# Minibinder swaps against a DUF4440 domain-containing protein

The target was a DUF4440 domain-containing protein from Pseudomonadota.

Target sequence: MNALTEVQVLDAEERLRLAMMGSDVAALNVLLADDLLFTNHLGHLLSKHADLAAHEQRLLAITDLRASERHVRINGNVAVVSVRMQLTGTYHDVETHGDFRFTRVWAQDAAGALQVIAVHSGVVA

Starting binder: MSDYERFAEVLKEEIEEYRKKEGEGDEDVRMFLRVLEDVLPKLKKLDPDDPRWRYETPPALFGSL

Backbone model:
């Protein structure tokens, strides 16, 4: 198994961003670990299944999602990412916005594929 | 009706609809209901003229990672 590289992490990060914007449930299903721990900016703990359902049931639509101020730390087969994400979207046709800092943990499985295993978001003040 | 008032109304309506479905055993329904019931009172504490209400409480973050 080859060592995890920053290029691989950045590629995975971009694939995740595009999957969220496109509500690409198939891509999200590949990129997210089945036992994902996702804590949103209000402190709710959400599952992979709930995240996929939100896209599938059209509870939200993300119309703009820009990444900036990204930091990557790699230790073996694990990468920790801190990234600012500015979003515009809708919930039941009501416009919402977000300016968040996400901490994501990516881990390689036995086959070398990267998946997100944990996410924590907070509001950028 | 302002966007703030419309958003509060949408959350109320969603809570009512998910409550009707809660007894059907769908784990996603229970998860969404729990989030919405937490968000609505927090939204009502925000000043409608403060644009942060769009940023700090919107349930649109169910699916953003």
């Amino acid at each position: 198994m080859n060592a995890l590289t920053e290029v691989q992490v950045l590629d995975a990060e971009e694939r995740l961003r595009l999957a969220m914007m496109g509500s690409d449930v198939a891509a999200l299903n590949v990129l997210l670990a089945d036992d994902l721990l996702f804590t949103n900016h209000l402190g709710h703990l959400l599952s992979k299944h709930a995240d996929l359902a939100a896209h599938e049931q059209r509870l939200l639509a993300i119309t703009d999602l820009r990444a900036s101020e990204r930091h990557v730390r790699i230790n073996g087969n694990v990468a920790v990412v801190s990234v600012r994400m500015q979003l515009t979207g809708t919930y039941h046709d009501v416009e919402t916005h977000g300016d968040f800092r996400f901490t994501r943990v990516w881990a390689q499985d036995a086959a070398g594929a990267l998946q997100v295993i944990a996410v924590h978001s907070g509001v950028v003040a | 009706m302002s966007d703030y008032e419309r958003f509060a109304e949408v959350l109320k309506e969603e809570i009512e609809e998910y409550r009707k479905k809660e007894g059907e055993g769908d784990e996603d329904v229970r998860m969404f209901l729990r989030v919405l019931e937490d968000v609505l009172p927090k939204l009502k504490k925000l000043d409608p003229d403060d644009p942060r209400w769009r940023y700090e409480t919107p349930p649109a973050l169910f699916g953003s990672l």

All structures and outcomes here were computed, not measured.

## Asp28 to Glu, Arg34 to Tyr

On binder helix 2, Asp28 hydrogen-bonded to target His49, and Arg34 grazed target Leu45. Swapping both was predicted to impair binding greatly. The variant could not be reliably placed on the target, leaving the cause open.

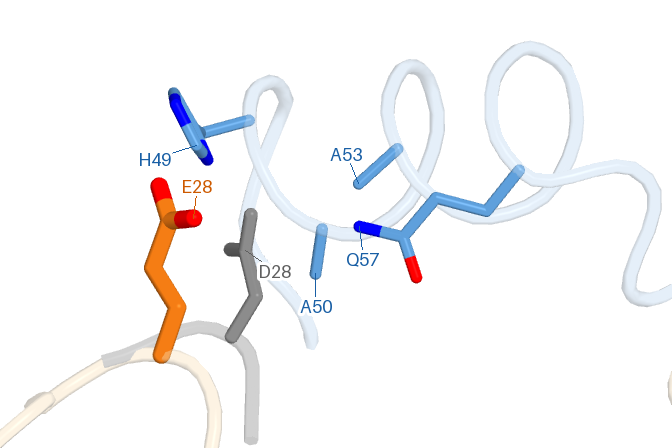
Asp28 to Glu, overlaid on the earlier pose, with the old side chain gray, the new one orange, and target His49, Ala50, Ala53 and Gln57 blue. In every panel, a dashed line is a polar contact in that particular model; only those that persist from model to model count as bonds in the text.

## Leu11 to Glu, Val39 to Pro, Leu65 to Ile

Binder Leu11 and Val39 brushed target Tyr91 and Leu42 respectively, while the terminal Leu65 nestled among target Leu32, Leu36, Phe38 and Val119. This variant was expected to be a much weaker binder. No dependable complex emerged. Proline may have disrupted helix 2, though its effect was not isolated.

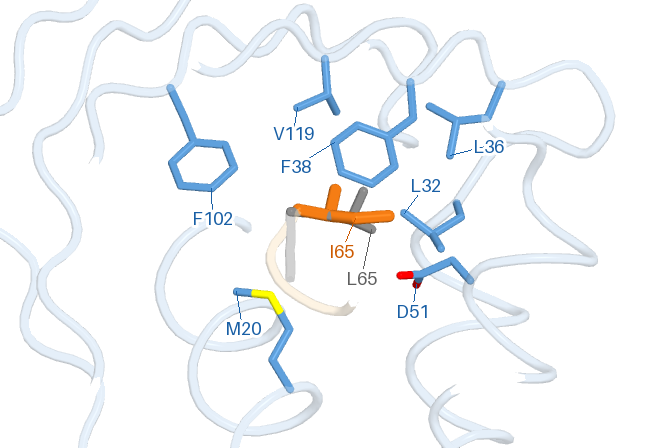
Leu65 to Ile, with target Leu32, Leu36, Phe38 and Val119.

## Phe7 to Met, Phe32 to Tyr

Binder Phe7 lay against target Tyr91 and Val94, and binder Phe32 against target Ala50, Ala53, Ala54 and Leu59. The pair of swaps was predicted to impair binding. The new geometry was uncertain, but a tyrosine hydroxyl might suit that nonpolar patch poorly.

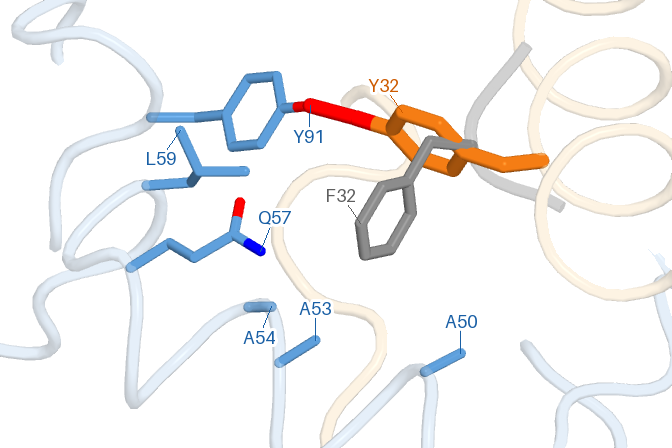
Phe32 to Tyr, with target Ala50, Ala53, Ala54 and Leu59.

## Arg6 to Tyr, Asp28 to Asn

Arg6, on binder helix 1, touched target Val94, and binder Asp28 bonded to target His49. A far weaker binder was expected from these swaps. Both removed a charge, but there was no trustworthy structure to explain the result.

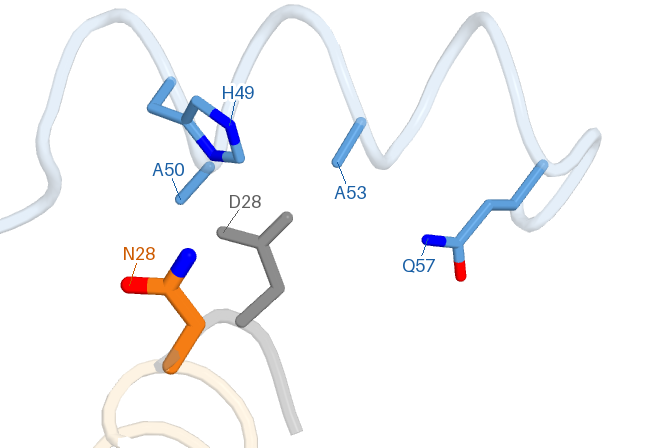
Asp28 to Asn, overlaid on the earlier pose, with target His49 and Ala50.

## Phe7 to Pro, Asp38 to Gly, Glu56 to Val

Binder Phe7 contacted target Tyr91 and Val94, while the binder's Asp38 and Glu56 backbone hydrogen-bonded to target His44 and His41 respectively. The swaps were predicted to impair binding severely. No clear arrangement formed, perhaps because proline and glycine both destabilize helices.

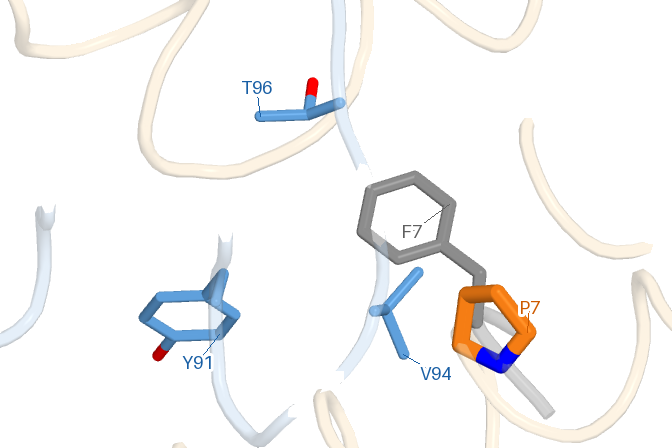
Phe7 to Pro, with target Tyr91, Val94 and Thr96.

## Asp28 to Phe, Arg54 to Pro

Binder Asp28 met target His49, and Arg54, on helix 3, hydrogen-bonded to the target backbone at Glu95 and His97. The variant was expected to be a weaker binder. Its placement was unresolved. Proline, which lacks a backbone NH, may have disturbed the pairing with that strand.

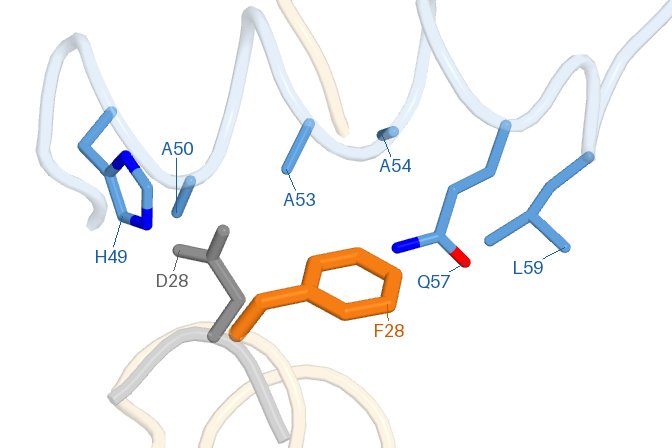
Asp28 to Phe, with target His49, Ala50 and Ala53.

## Asp3 to Asn, Tyr55 to Gln, Leu65 to Met

In the binder, Asp3 skimmed target Val94, Tyr55 rested on target His97 and Gly98, and Leu65 occupied the pocket around target Phe38. Together the swaps were predicted to impair binding sharply. Losing the aromatic ring may have mattered, but the modelled complex was too uncertain to tell.

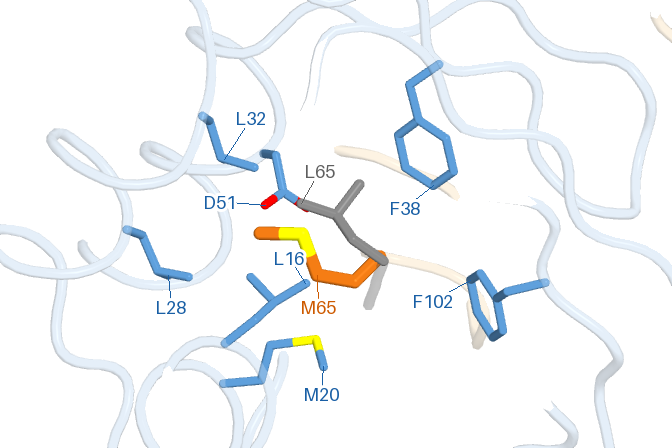
Leu65 to Met, with target Met20, Leu32, Phe38 and Phe102.

## Met31 to Glu, Pro58 to Val

Met31, on binder helix 2, leaned on target Leu46, and Pro58, on helix 4, on target Thr96. This pair was predicted to improve binding, and the variant replaced the starting design as the running best.

Glu31 hydrogen-bonded to the side chain and backbone of target Ser47, while Val58 kept the Thr96 contact. The binder shifted, rearranging other contacts and losing its hydrogen bond to target His49. A carboxylate plausibly suited Ser47's hydrogen-bond donors, though neither swap was tested alone.

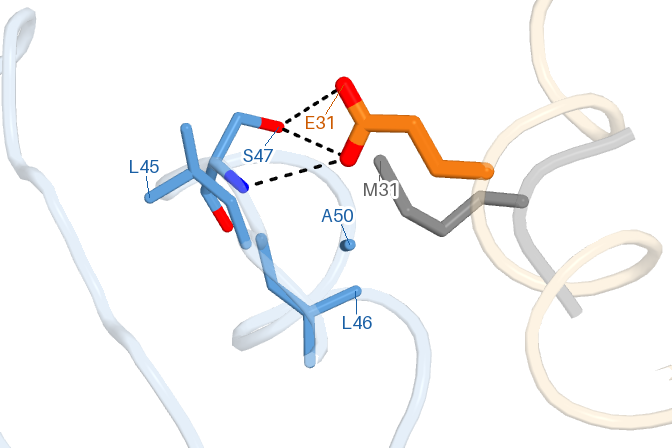
Met31 to Glu, with target Leu46, Ser47 and Ala50.

## Phe32 to Ile, Arg54 to Tyr, Leu65 to Ile

Binder Phe32 now only grazed target Tyr91, Arg54 bonded to target Glu95 and Thr96, and the binder's Leu65 touched target Met20, Leu65, Leu87 and Phe102. The result was expected to be a weaker binder than the running best.

Ile32 reached target Ala53, Ala54 and Leu59, and Tyr54 bonded to target Thr96 and His97. Ile65 gained a backbone bond to target Arg104 but lost target Met20 and Leu87. Poorer pocket filling in this pose may have outweighed the gains.

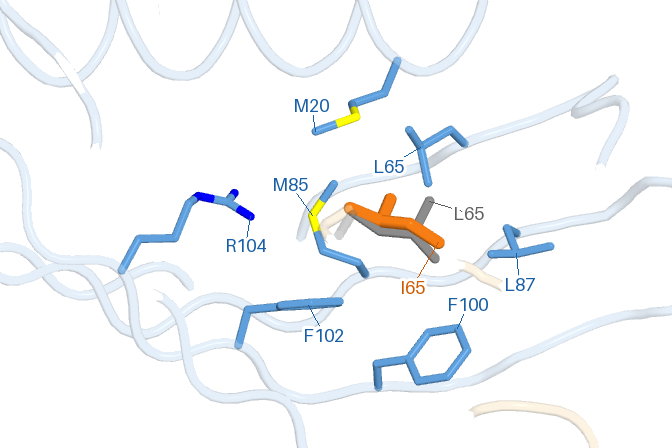
Binder Leu65 to Ile, with target Met20, Leu65, Phe102 and Arg104.

## Phe7 to Ala, Tyr55 to Arg, Phe62 to Pro

Binder Phe7 touched target Val94, Tyr55 touched target His97, and Phe62 sat among target residues including Leu60, Ile62 and Leu87. Replacing all three was predicted to impair binding heavily. No reliable fit was found, plausibly because three aromatic rings were lost and proline entered helix 4.

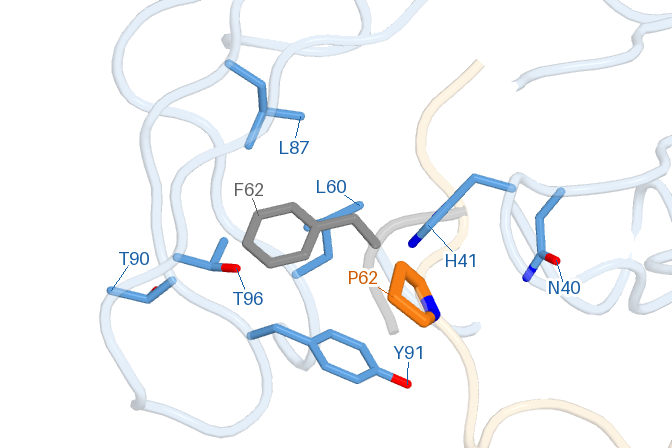
Phe62 to Pro, with target Leu60, Leu87, Thr90 and Thr96.

## Ala60 to Gly, Ser64 to Asp

Binder Ala60 contacted target Leu42, while Ser64, in the tail, touched target Phe38 and hydrogen-bonded to target Asp51. A weaker binder was expected. Gly60 made only faint contacts, and Asp64 bonded to target His55 but lay close to Asp51. Charge repulsion, lost packing or both could account for this.

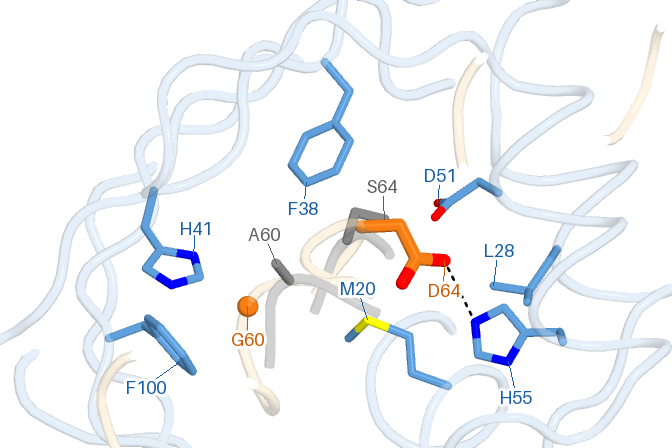
Ser64 to Asp and Ala60 to Gly, with target His41, Asp51 and His55.

## Asp28 to Ala, Phe32 to Ile, Glu56 to Leu

In the binder, Asp28 rested on target His49, Phe32 brushed target Tyr91, and the Glu56 backbone bonded to target His41. These swaps were predicted to improve binding and were carried into the running best.

The binder shifted again. Ala28 stayed against His49, Ile32 met target Ala53 and Leu59, Leu56 met target Leu42, and binder Arg6 formed a salt bridge with target Asp93. Better matching of nonpolar surfaces probably helped, though no single swap could be credited.

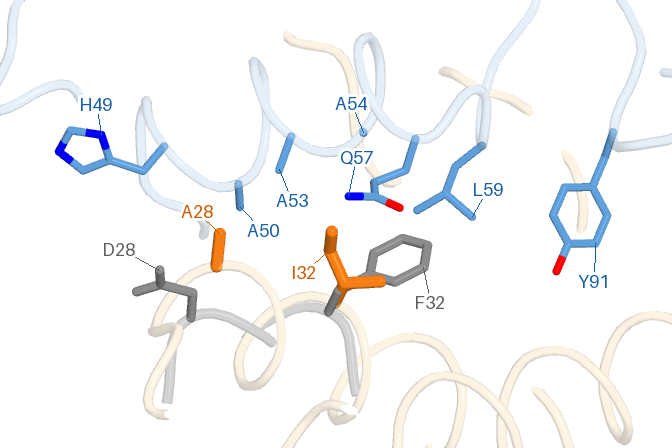
Phe32 to Ile and Asp28 to Ala, with target His49, Ala53 and Leu59.

## Arg6 to Gln, Val35 to Phe, Leu61 to Tyr

Binder Arg6 paired with target Asp93, Val35 touched target His44, and Leu61 lay on target His41 and Leu42 with a backbone bond to Asn40. The variant was expected to be a much weaker binder.

Neutral Gln6 lost the salt bridge, Phe35 added contact with Leu42, and Tyr61 moved to target Ala54 and Leu59, giving up the Asn40 bond. The lost polar links and added bulk may both have contributed.

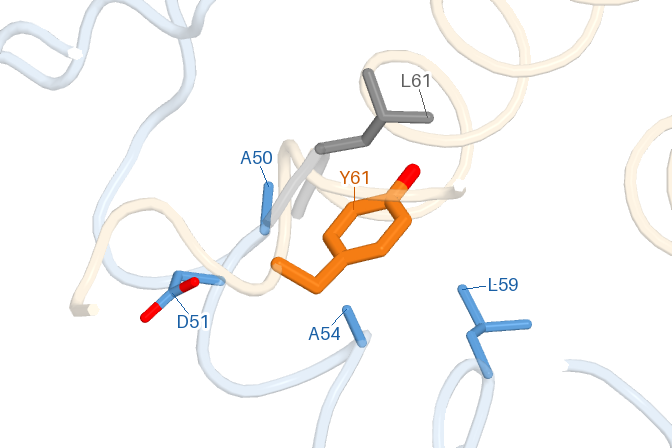
Leu61 to Tyr, with the old binder overlaid on the new pose, beside target Ala54 and Leu59.

## Lys44 to Glu, Thr57 to Ala

Binder Lys44 had no consistent target contact, and loop residue Thr57 skimmed target Thr96. Predicted binding was essentially unchanged, so the running best stayed. Ala57 settled against Thr96, and Glu44 also lacked a steady partner, which probably made the charge reversal tolerable.

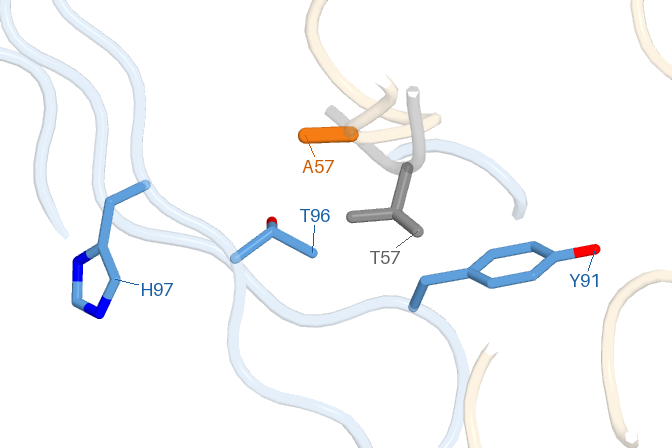
Thr57 to Ala, with target Tyr91, Thr96 and His97.

## Glu14 to Pro, Thr57 to Val, Phe62 to Leu

Glu14, on binder helix 1, hydrogen-bonded to target Tyr91 and His92. Binder Thr57 grazed target Thr96, and Phe62 covered target Ala54, Leu59 and Leu60. The combination was predicted to impair binding greatly.

Pro14 touched Tyr91 but made neither bond, Val57 had no stable contact, and Leu62 met target Leu60 and Ile62. The binder moved and lost its Arg6 salt bridge, suggesting that proline may have unsettled helix 1.

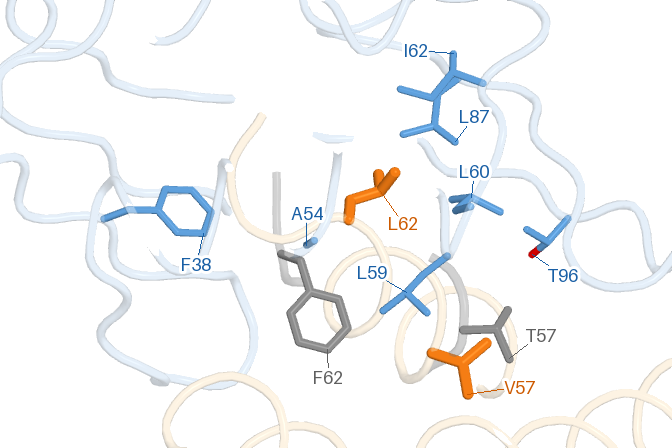
Phe62 to Leu and Thr57 to Val, with target Leu59, Leu60, Ile62 and Thr96.

## Ala28 to Ser, Leu65 to Met

Binder Ala28 touched target His49, and binder Leu65 sat by target Met20, Leu87 and Phe102. The variant was expected to bind about equally well and was not kept. Ser28 bonded to His49 through its backbone, while Met65 retained the pocket contacts and added target Ile62. Both swaps apparently preserved their positions' roles.

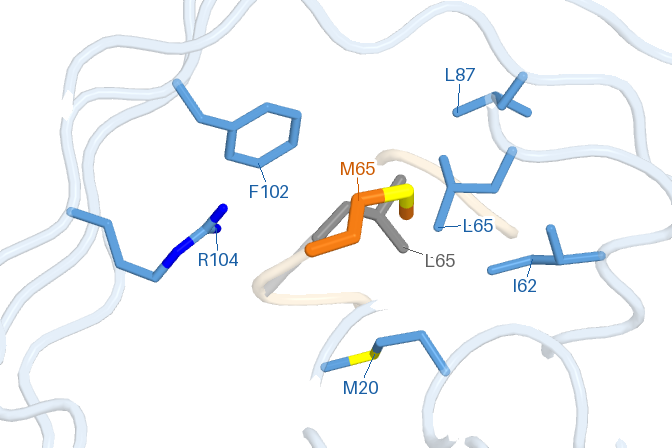
Binder Leu65 to Met, with target Met20, Ile62, Leu87 and Phe102.

## Arg54 to Tyr, Leu65 to Ile

Binder Arg54 bonded to the backbone of target Glu95, and binder Leu65 lay by target Met20, Leu87 and Phe102, its backbone bonded to target Arg104. The swaps were predicted to improve binding, giving a new running best.

Tyr54 lay along target Thr96 and His97, and neighbouring Tyr55 gained a bond to the backbone of target Asp99. Ile65 kept the Arg104 bond and fitted among target Met20, Leu32, Leu36, Phe38 and Val119. The earlier, unfavorable variant with both swaps differed only in retaining binder Asp28 and Glu56, so this fuller packing probably depended on the changes at one or both of those positions.

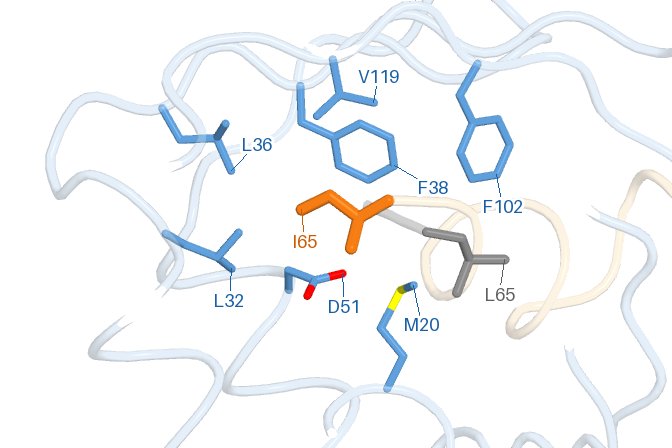
Leu65 to Ile, with target Met20, Leu32, Leu36, Phe38 and Val119.

## The swaps carried forward

The overall best design: MSDYERFAEVLKEEIEEYRKKEGEGDEAVREILRVLEDVLPKLKKLDPDDPRWYYLTVPALFGSI

It combined Asp28 to Ala, Met31 to Glu, Phe32 to Ile, Arg54 to Tyr, Glu56 to Leu, Pro58 to Val and Leu65 to Ile. It was expected to be a far stronger binder than the starting design, and its interface was modelled with confidence.

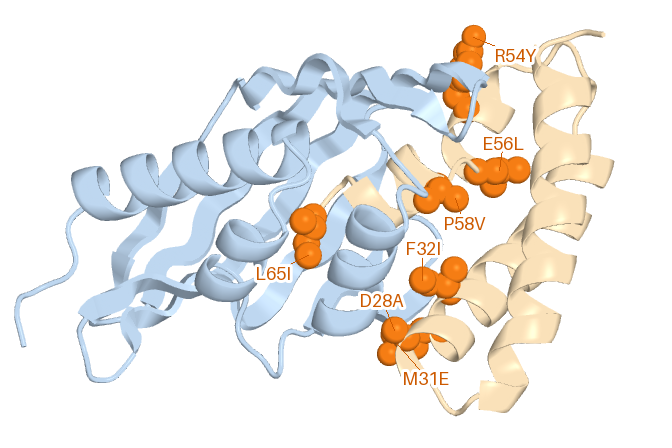
The final complex, with the target pale blue, the binder pale orange and side chains that differ from the start as orange spheres.

## What this target wants

The predictions favored an aliphatic side chain at binder position 65, seated in the target's hydrophobic pocket with its backbone bonded to target Arg104. They also favored tyrosines at binder positions 54 and 55 along the target strand from Thr96 to Phe100. Nonpolar binder residues supplied further packing: Phe7 and Val58 against target Tyr91, Ile32 against target Ala53 and Leu59, Leu56 and Leu61 against target Leu42, and Phe62 against target Leu46 and Ala54.

The favored polar pairs, binder first, were Arg6 with Asp93, Glu14 with Tyr91 and His92, Glu31 with Ser47, and Asp38 with His44. Small side chains sufficed at binder position 28.

The predictions disfavored variants that put new prolines or glycines into helices, removed the rings at binder positions 7, 55 or 62, or set an acid beside target Asp51. Because swaps always came in groups, these preferences remained inferences, and a swap rejected in one background could be favored in another.